Interviewer: The target is N-alpha-acetyltransferase 20: MNALETISEKRRCYFVDLFVRVSNKVAINVYLNLGYCVYRMVLQYYSNEHFDEDAFDMRKSLSRDKDKKAMVPLEHPIHLSGLDDYFC

The starting nanobody, numbered sequentially, is: EVQLVESGGGQVETGGSLRLSCQASGSISSLLLMAWFRQRPGKEREFVATITASGGTTTYGSSVKGRFTISRDNAKSTVYLQMNSLKPEDTAVYYCYAAFLPGLSWGQGTQVTVSS

This is the structural model for those sequences.
Amino acid sequence: MNALETISEKRRCYFVDLFVRVSNKVAINVYLNLGYCVYRMVLQYYSNEHFDEDAFDMRKSLSRDKDKKAMVPLEHPIHLSGLDDYFC
Amino acid sequence: EVQLVESGGGQVETGGSLRLSCQASGSISSLLLMAWFRQRPGKEREFVATITASGGTTTYGSSVKGRFTISRDNAKSTVYLQMNSLKPEDTAVYYCYAAFLPGLSWGQGTQVTVSS
């Protein structure tokens, strides 16, 4: 269990949430094999002067989320403006 | 794009078994993870099981752990859900799900009915 998961468990969070570039297959596979799922896609989450890139919003349920409700993916991508960043 | 087709649903008695299948097609080399979710009558969609494409790592919901097994047949690009010791509360529409680069896909669902 990584440091983020450990801290989040101590704070009694229901899940851990993180964003990964859709092009970063290596990182995506690492988190998938650690028990994360892809919860949603956020369109144009990463942007600069030259290009935009979508992100996967990856989630892993913690011990308080016994039914793994946090891991049920959304049906539709969202734009960054629809994103509501909050944790525990 | 990845398309998903579920099959294997039906009616079975309590204590029985069923095996669901979900065949993936399209850009299958880009698959990251396949999964099963279910929606019981009047309830929200809930987590059942996942299997990663690269490592074959599996994860299960607490209500199905020990009774259900998710597996893959790489030659057929198919994921399975073996459901044993079925209970009436397992009655639901079961949905196949795939995460792939760069998107997500859901199947249309298959009905499982467990009679007492």

Designer: All structures and binding effects here are computed rather than measured, and may be mistaken.

Interviewer: Does giving the binder glutamine in place of Leu33, serine in place of Thr52, glutamate in place of Tyr97 and phenylalanine in place of Leu101 undermine binding?

Designer: Yes, predicted binding weakens. The original residues touch target Lys25, Leu32, Phe56 and Pro73, and hydrogen-bond to Asn33 and the Val38 backbone. The variant cannot be placed reliably, so the starting design remains the reference, our best so far.

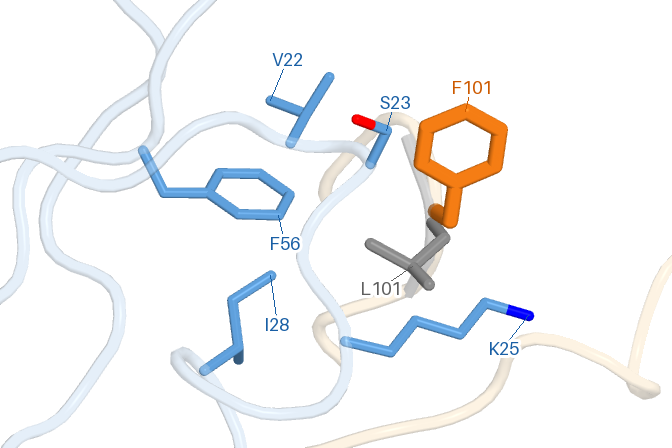
Phenylalanine (orange) in place of Leu101 (gray), near target Lys25 and Phe56 (blue). Each close-up shows one of several predicted models, with close polar atoms joined by dashes; the description keeps to bonds found in a majority of the models.

Interviewer: Is affinity likely to rise or fall with alanine in place of Leu33, serine in place of Thr52, and methionine in place of both Phe100 and Leu104?

Designer: It is predicted to fall sharply. Smaller side chains at 33 and 52 might cover target Leu32 less well, but the new contacts are unknown.

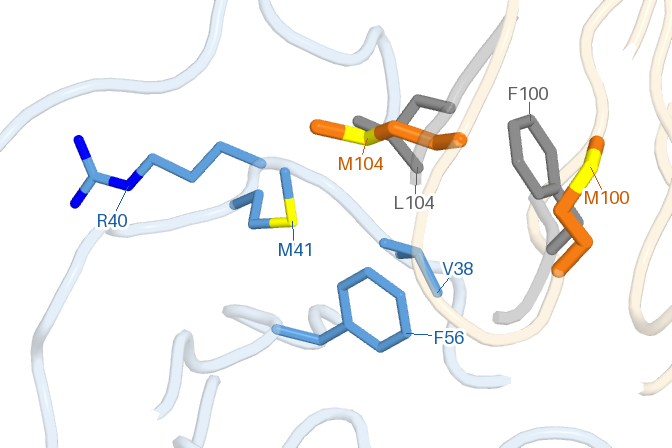
Methionines in place of Phe100 and Leu104, near target Val38 and Phe56.

Interviewer: Which way does binding move with serine in place of both Gly55 and Gly56, methionine in place of Phe100 and valine in place of Leu104?

Designer: Downward, in the prediction. Of these, only Leu104 makes substantial contact, against target Val38 and Arg40. Valine may fall short of them, though no dependable structure confirms it.

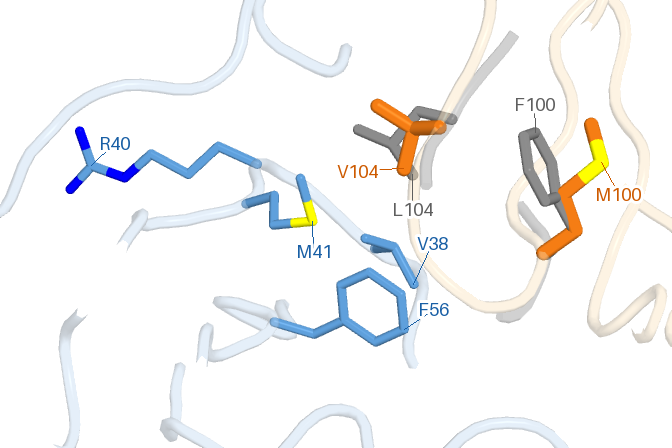
Valine in place of Leu104 and methionine in place of Phe100, near target Val38 and Phe56.

Interviewer: Would the binder hold more firmly with phenylalanine in place of both Leu33 and Leu101, serine in place of Thr52 and leucine in place of Pro102?

Designer: No, less firmly, as modelled. Pro102 rests on target Val22 and may stiffen the binder's CDR3 loop. How the altered loop sits is unresolved.

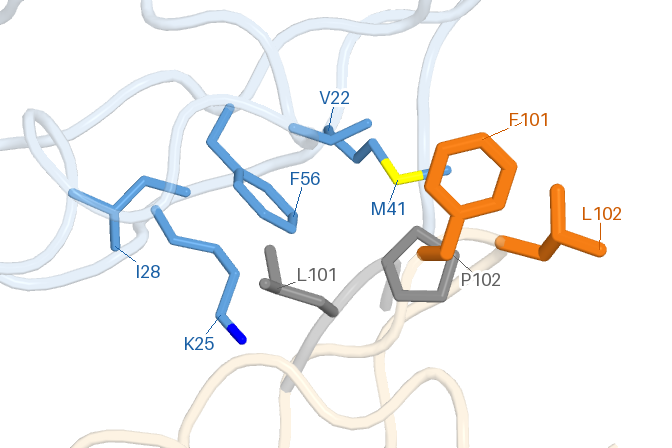
Phenylalanine in place of Leu101 and leucine in place of Pro102, near target Val22 and Phe56.

Interviewer: Are asparagine in place of Leu33, tyrosine in place of Gly56, threonine in place of Tyr97 and tryptophan in place of Leu104 tolerated?

Designer: No, much predicted affinity is lost. Threonine probably cannot reach the target's Val38 backbone as Tyr97 does, but with no clear binding geometry, any of the edits could be responsible.

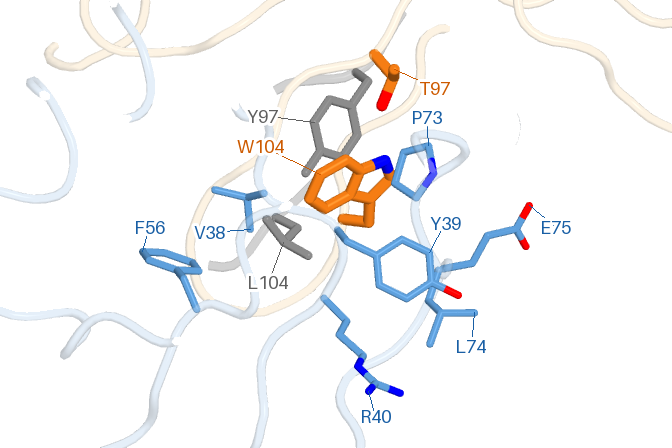
Tryptophan in place of Leu104 and threonine in place of Tyr97, near target Val38 and Pro73.

Interviewer: What follows from threonine in place of Ile28, glutamate in place of Leu33, leucine in place of Gly55 and valine in place of Thr57?

Designer: Computed binding is about the same, so the reference stays. Glu33 still touches target Leu32, adding Cys37 and a hydrogen bond to the Val38 backbone. Leu55 and Val57 lie against target Asn33, which loses its bond to binder Thr57 and gains one to Ser54. Binder position 28 makes no lasting contact either way. Gains and losses may cancel.

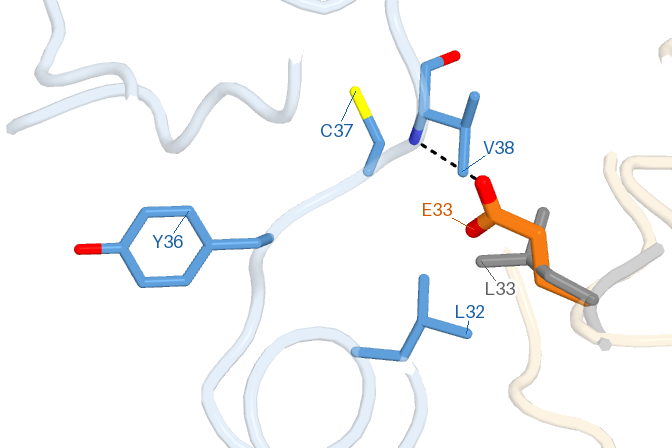
Glutamate in place of Leu33, near target Leu32, Cys37 and Val38.

Interviewer: Do tyrosine in place of binder Leu32, glycine in place of Ser54, isoleucine in place of Phe100 and phenylalanine in place of Leu104 undermine the reference?

Designer: Yes, severely, by prediction. Binder Leu32 nestles against target Ile28, Leu32 and Phe56. A ring might crowd that patch, although the variant's placement is uncertain.

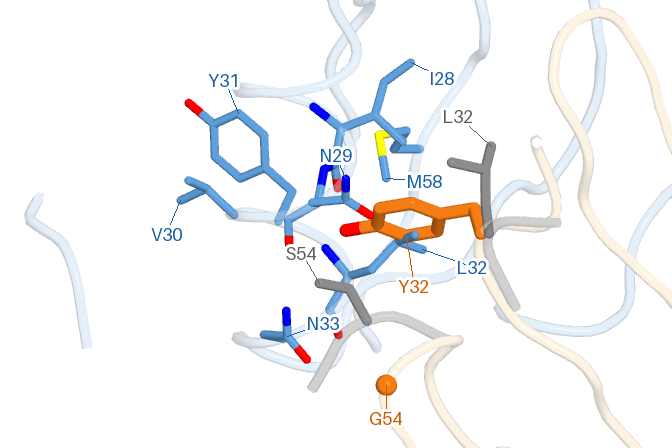
Tyrosine in place of binder Leu32 and glycine in place of Ser54, overlaid on the reference pose near target Ile28 and Asn29.

Interviewer: Is leucine in place of Gly55, alone, likely to gain or lose affinity?

Designer: It is predicted to gain, and becomes the reference. Glycine only grazes target Asn33, whereas leucine supplies a side chain to cover it. Binder Ser54 also gains a hydrogen bond to Asn33, Thr57 settles against it, and binder Leu32 reaches target Lys25. A snugger fit along this helix plausibly explains the gain.

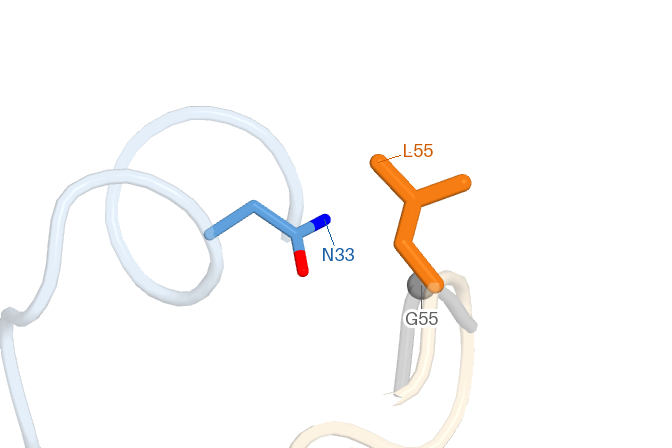
Leucine in place of Gly55, near target Asn33.

Interviewer: Where does binding go with glutamine in place of binder Leu32, valine in place of Thr57, histidine in place of Tyr97 and proline in place of Leu101?

Designer: Upward, as computed, and all four join Leu55 in the reference. Gln32 trades hydrophobic packing for a hydrogen bond to the target's Lys25 backbone and contact with Asn29. Pro101 keeps target Phe56 and shifts from Lys25 to Ile28, perhaps covering what binder Leu32 vacates. Val57 keeps contact with target Asn33 without the hydrogen bond, while His97 loses the Val38 bond and only brushes Pro73.

Elsewhere, binder Ser54 and Ser62 gain bonds to target Asn29 and Asp67, and Leu104 exchanges target Arg40 for Phe56. Binder Ala99 and Trp106 let go of target Val38 and Glu75. This step cannot credit any single edit.

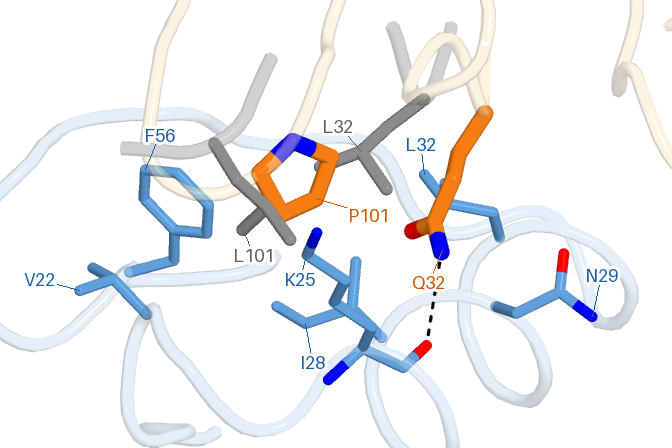
Glutamine in place of binder Leu32 and proline in place of Leu101, near target Lys25, Ile28 and Phe56.

Interviewer: Would aspartate in place of Gln32, glycine in place of Thr52, isoleucine in place of Pro102 and tryptophan in place of Leu104 tighten the hold?

Designer: No, the expected hold is far looser. No trustworthy arrangement emerges, but glycine lacks the side chain with which Thr52 meets target Leu32 and Asn33.

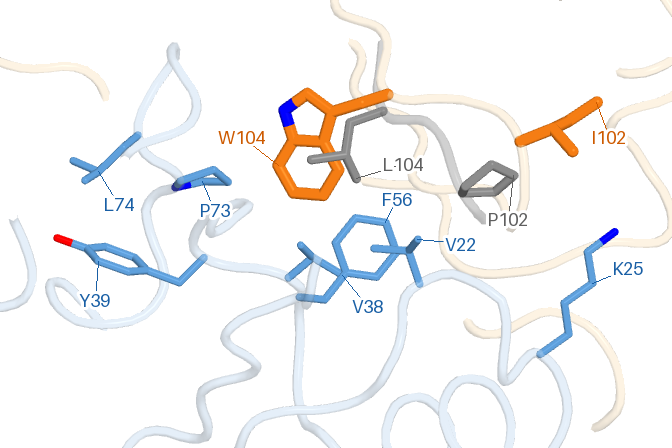
Tryptophan in place of Leu104 and isoleucine in place of Pro102, overlaid on the reference pose near target Val22 and Val38.

Interviewer: Is arginine in place of Leu104 tolerated?

Designer: No, predicted affinity drops steeply. Arginine still touches target Val38 and hydrogen-bonds to the backbones of Val38, Tyr39 and Leu74, but leaves Phe56. Binder Trp106 regains target Glu75, while Gln32 loses Asn29 and Ser62 loses Asp67. The new bonds apparently cannot repay the lost contacts and the cost of putting a charge on a hydrophobic patch.

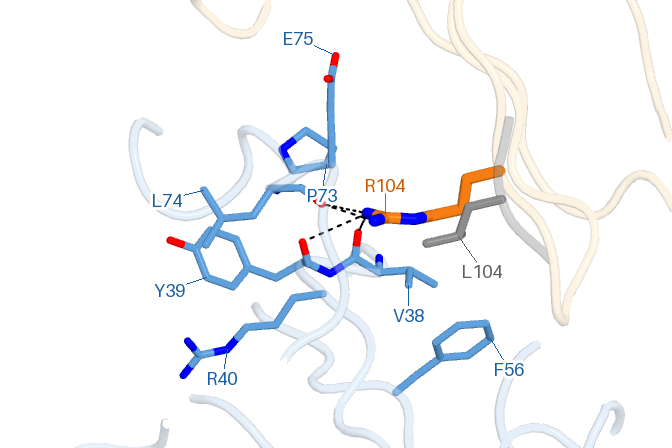
Arginine in place of Leu104, near target Val38, Tyr39, Phe56 and Leu74.

Interviewer: What happens with leucine in place of Thr52, isoleucine in place of both Pro101 and Leu104, and lysine in place of Pro102?

Designer: Modelled binding becomes far weaker. Leucine lacks Thr52's hydroxyl for bonding to target Asn33, and removing both prolines may loosen CDR3, though the new contacts cannot be established.

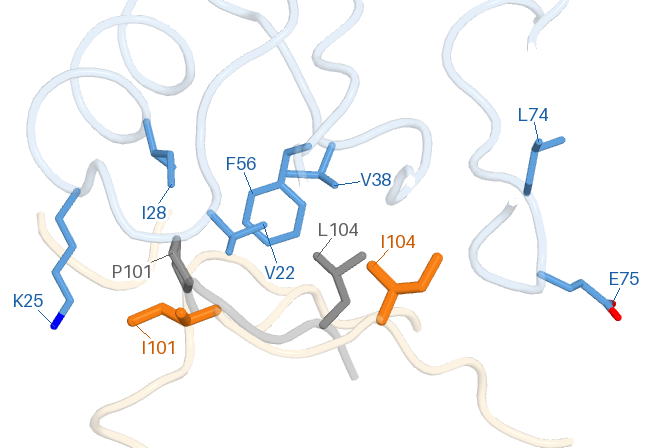
Isoleucines in place of Pro101 and Leu104, near target Ile28, Val38 and Phe56.

Interviewer: Does threonine in place of Ser54 undermine the reference?

Designer: No, it keeps pace in the prediction. Both hydrogen bonds, to target Asn29 and Asn33, survive, presumably because the hydroxyl does. Extra packing against Asn29 brings no clear benefit, so serine stays.

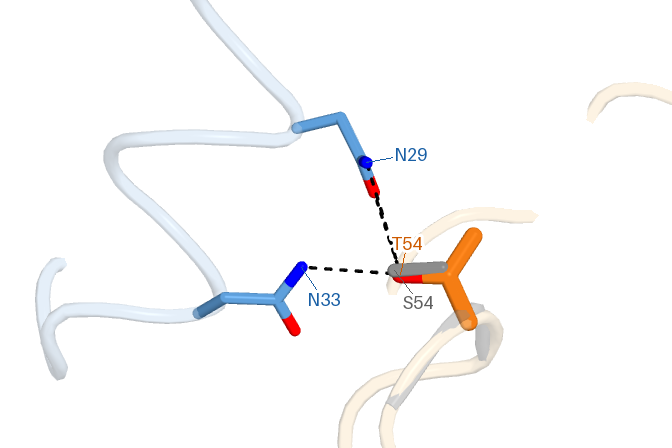
Threonine in place of Ser54, near target Asn29 and Asn33.

Interviewer: Should affinity rise or fall with tyrosine in place of Ser54, phenylalanine in place of Leu55, isoleucine in place of Pro101 and threonine in place of Pro102?

Designer: A large fall is expected. Two rings may crowd target Asn29 and Asn33, and both prolines go again. Without a reliable structure, either explanation is conjecture.

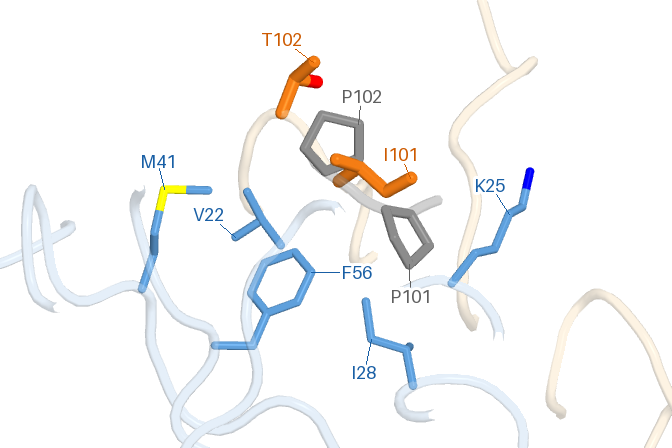
Isoleucine in place of Pro101 and threonine in place of Pro102, near target Val22, Ile28 and Phe56.

Interviewer: Which way do glutamine in place of Leu33, leucine in place of Thr52, phenylalanine in place of Leu55 and isoleucine in place of Val57 move binding?

Designer: Far downward, as predicted. The replaced residues all meet target Leu32 or Asn33, so added bulk may spoil that fit, though the variant's position is unclear.

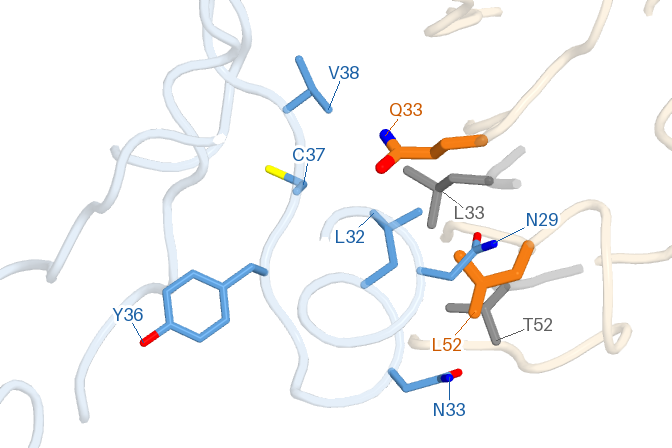
Leucine in place of Thr52 and glutamine in place of Leu33, near target Leu32 and Asn33.

Interviewer: Would methionine in place of Leu104 hold more firmly?

Designer: No, the computed hold is weaker. Methionine keeps target Val38 but loses Phe56, as arginine does. Leucine's branched shape seems to bridge the two better, so hydrophobicity alone may not suffice.

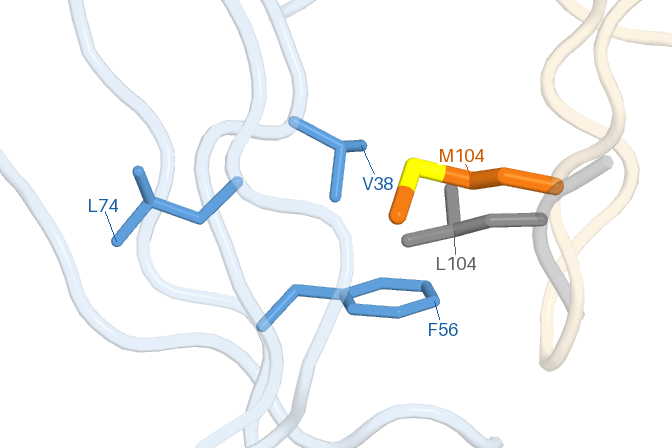
Methionine in place of Leu104, near target Val38 and Phe56.

Interviewer: Are tyrosine in place of Val57, phenylalanine in place of His97, asparagine in place of Pro101 and methionine in place of Leu104 tolerated?

Designer: No, predicted affinity suffers heavily, and no convincing pose appears. Methionine is already unfavorable alone, and polar asparagine may suit target Ile28 and Phe56 less than proline does.

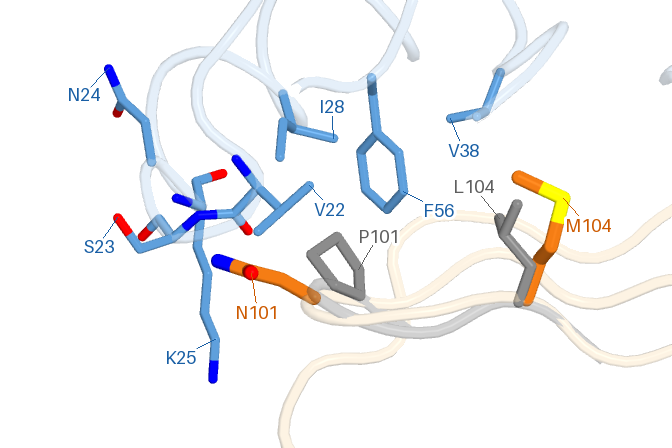
Asparagine in place of Pro101 and methionine in place of Leu104, overlaid on the reference pose near target Ile28, Val38 and Phe56.

Interviewer: Which design comes out best?

Designer: The one carrying Gln32, Leu55, Val57, His97 and Pro101. It is predicted to bind far better than the start, with moderate confidence in its interface.

Its sequence is: EVQLVESGGGQVETGGSLRLSCQASGSISSLQLMAWFRQRPGKEREFVATITASLGVTTYGSSVKGRFTISRDNAKSTVYLQMNSLKPEDTAVYYCHAAFPPGLSWGQGTQVTVSS

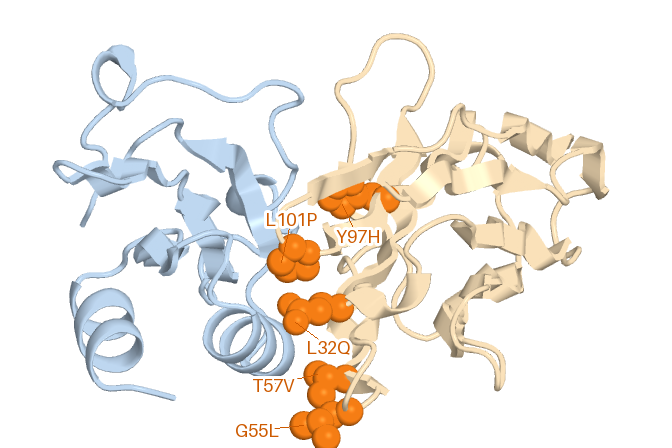
The final complex, with the target pale blue, the binder pale orange and the changed side chains as orange spheres.

Interviewer: What does this target want from a binder?

Designer: Along the target helix bearing Asn29 and Asn33, the predictions favor small hydroxyl side chains at binder positions 52 and 54, with leucine at 55. They favor leucine at 104, bridging target Val38 and Phe56. Gln32, Val57, His97 and Pro101 are supported only as a set. Binder Phe37, Arg45, Phe47, Thr59, Ser62 and Trp106 hold the target stretch from Asp67 to Glu75, though no step tests them.

Avoid arginine or methionine at 104, even when new hydrogen bonds appear. More tentatively, since the evidence comes from combined edits, avoid replacing Thr52 or Pro102, or adding aromatic bulk to the contacting loops.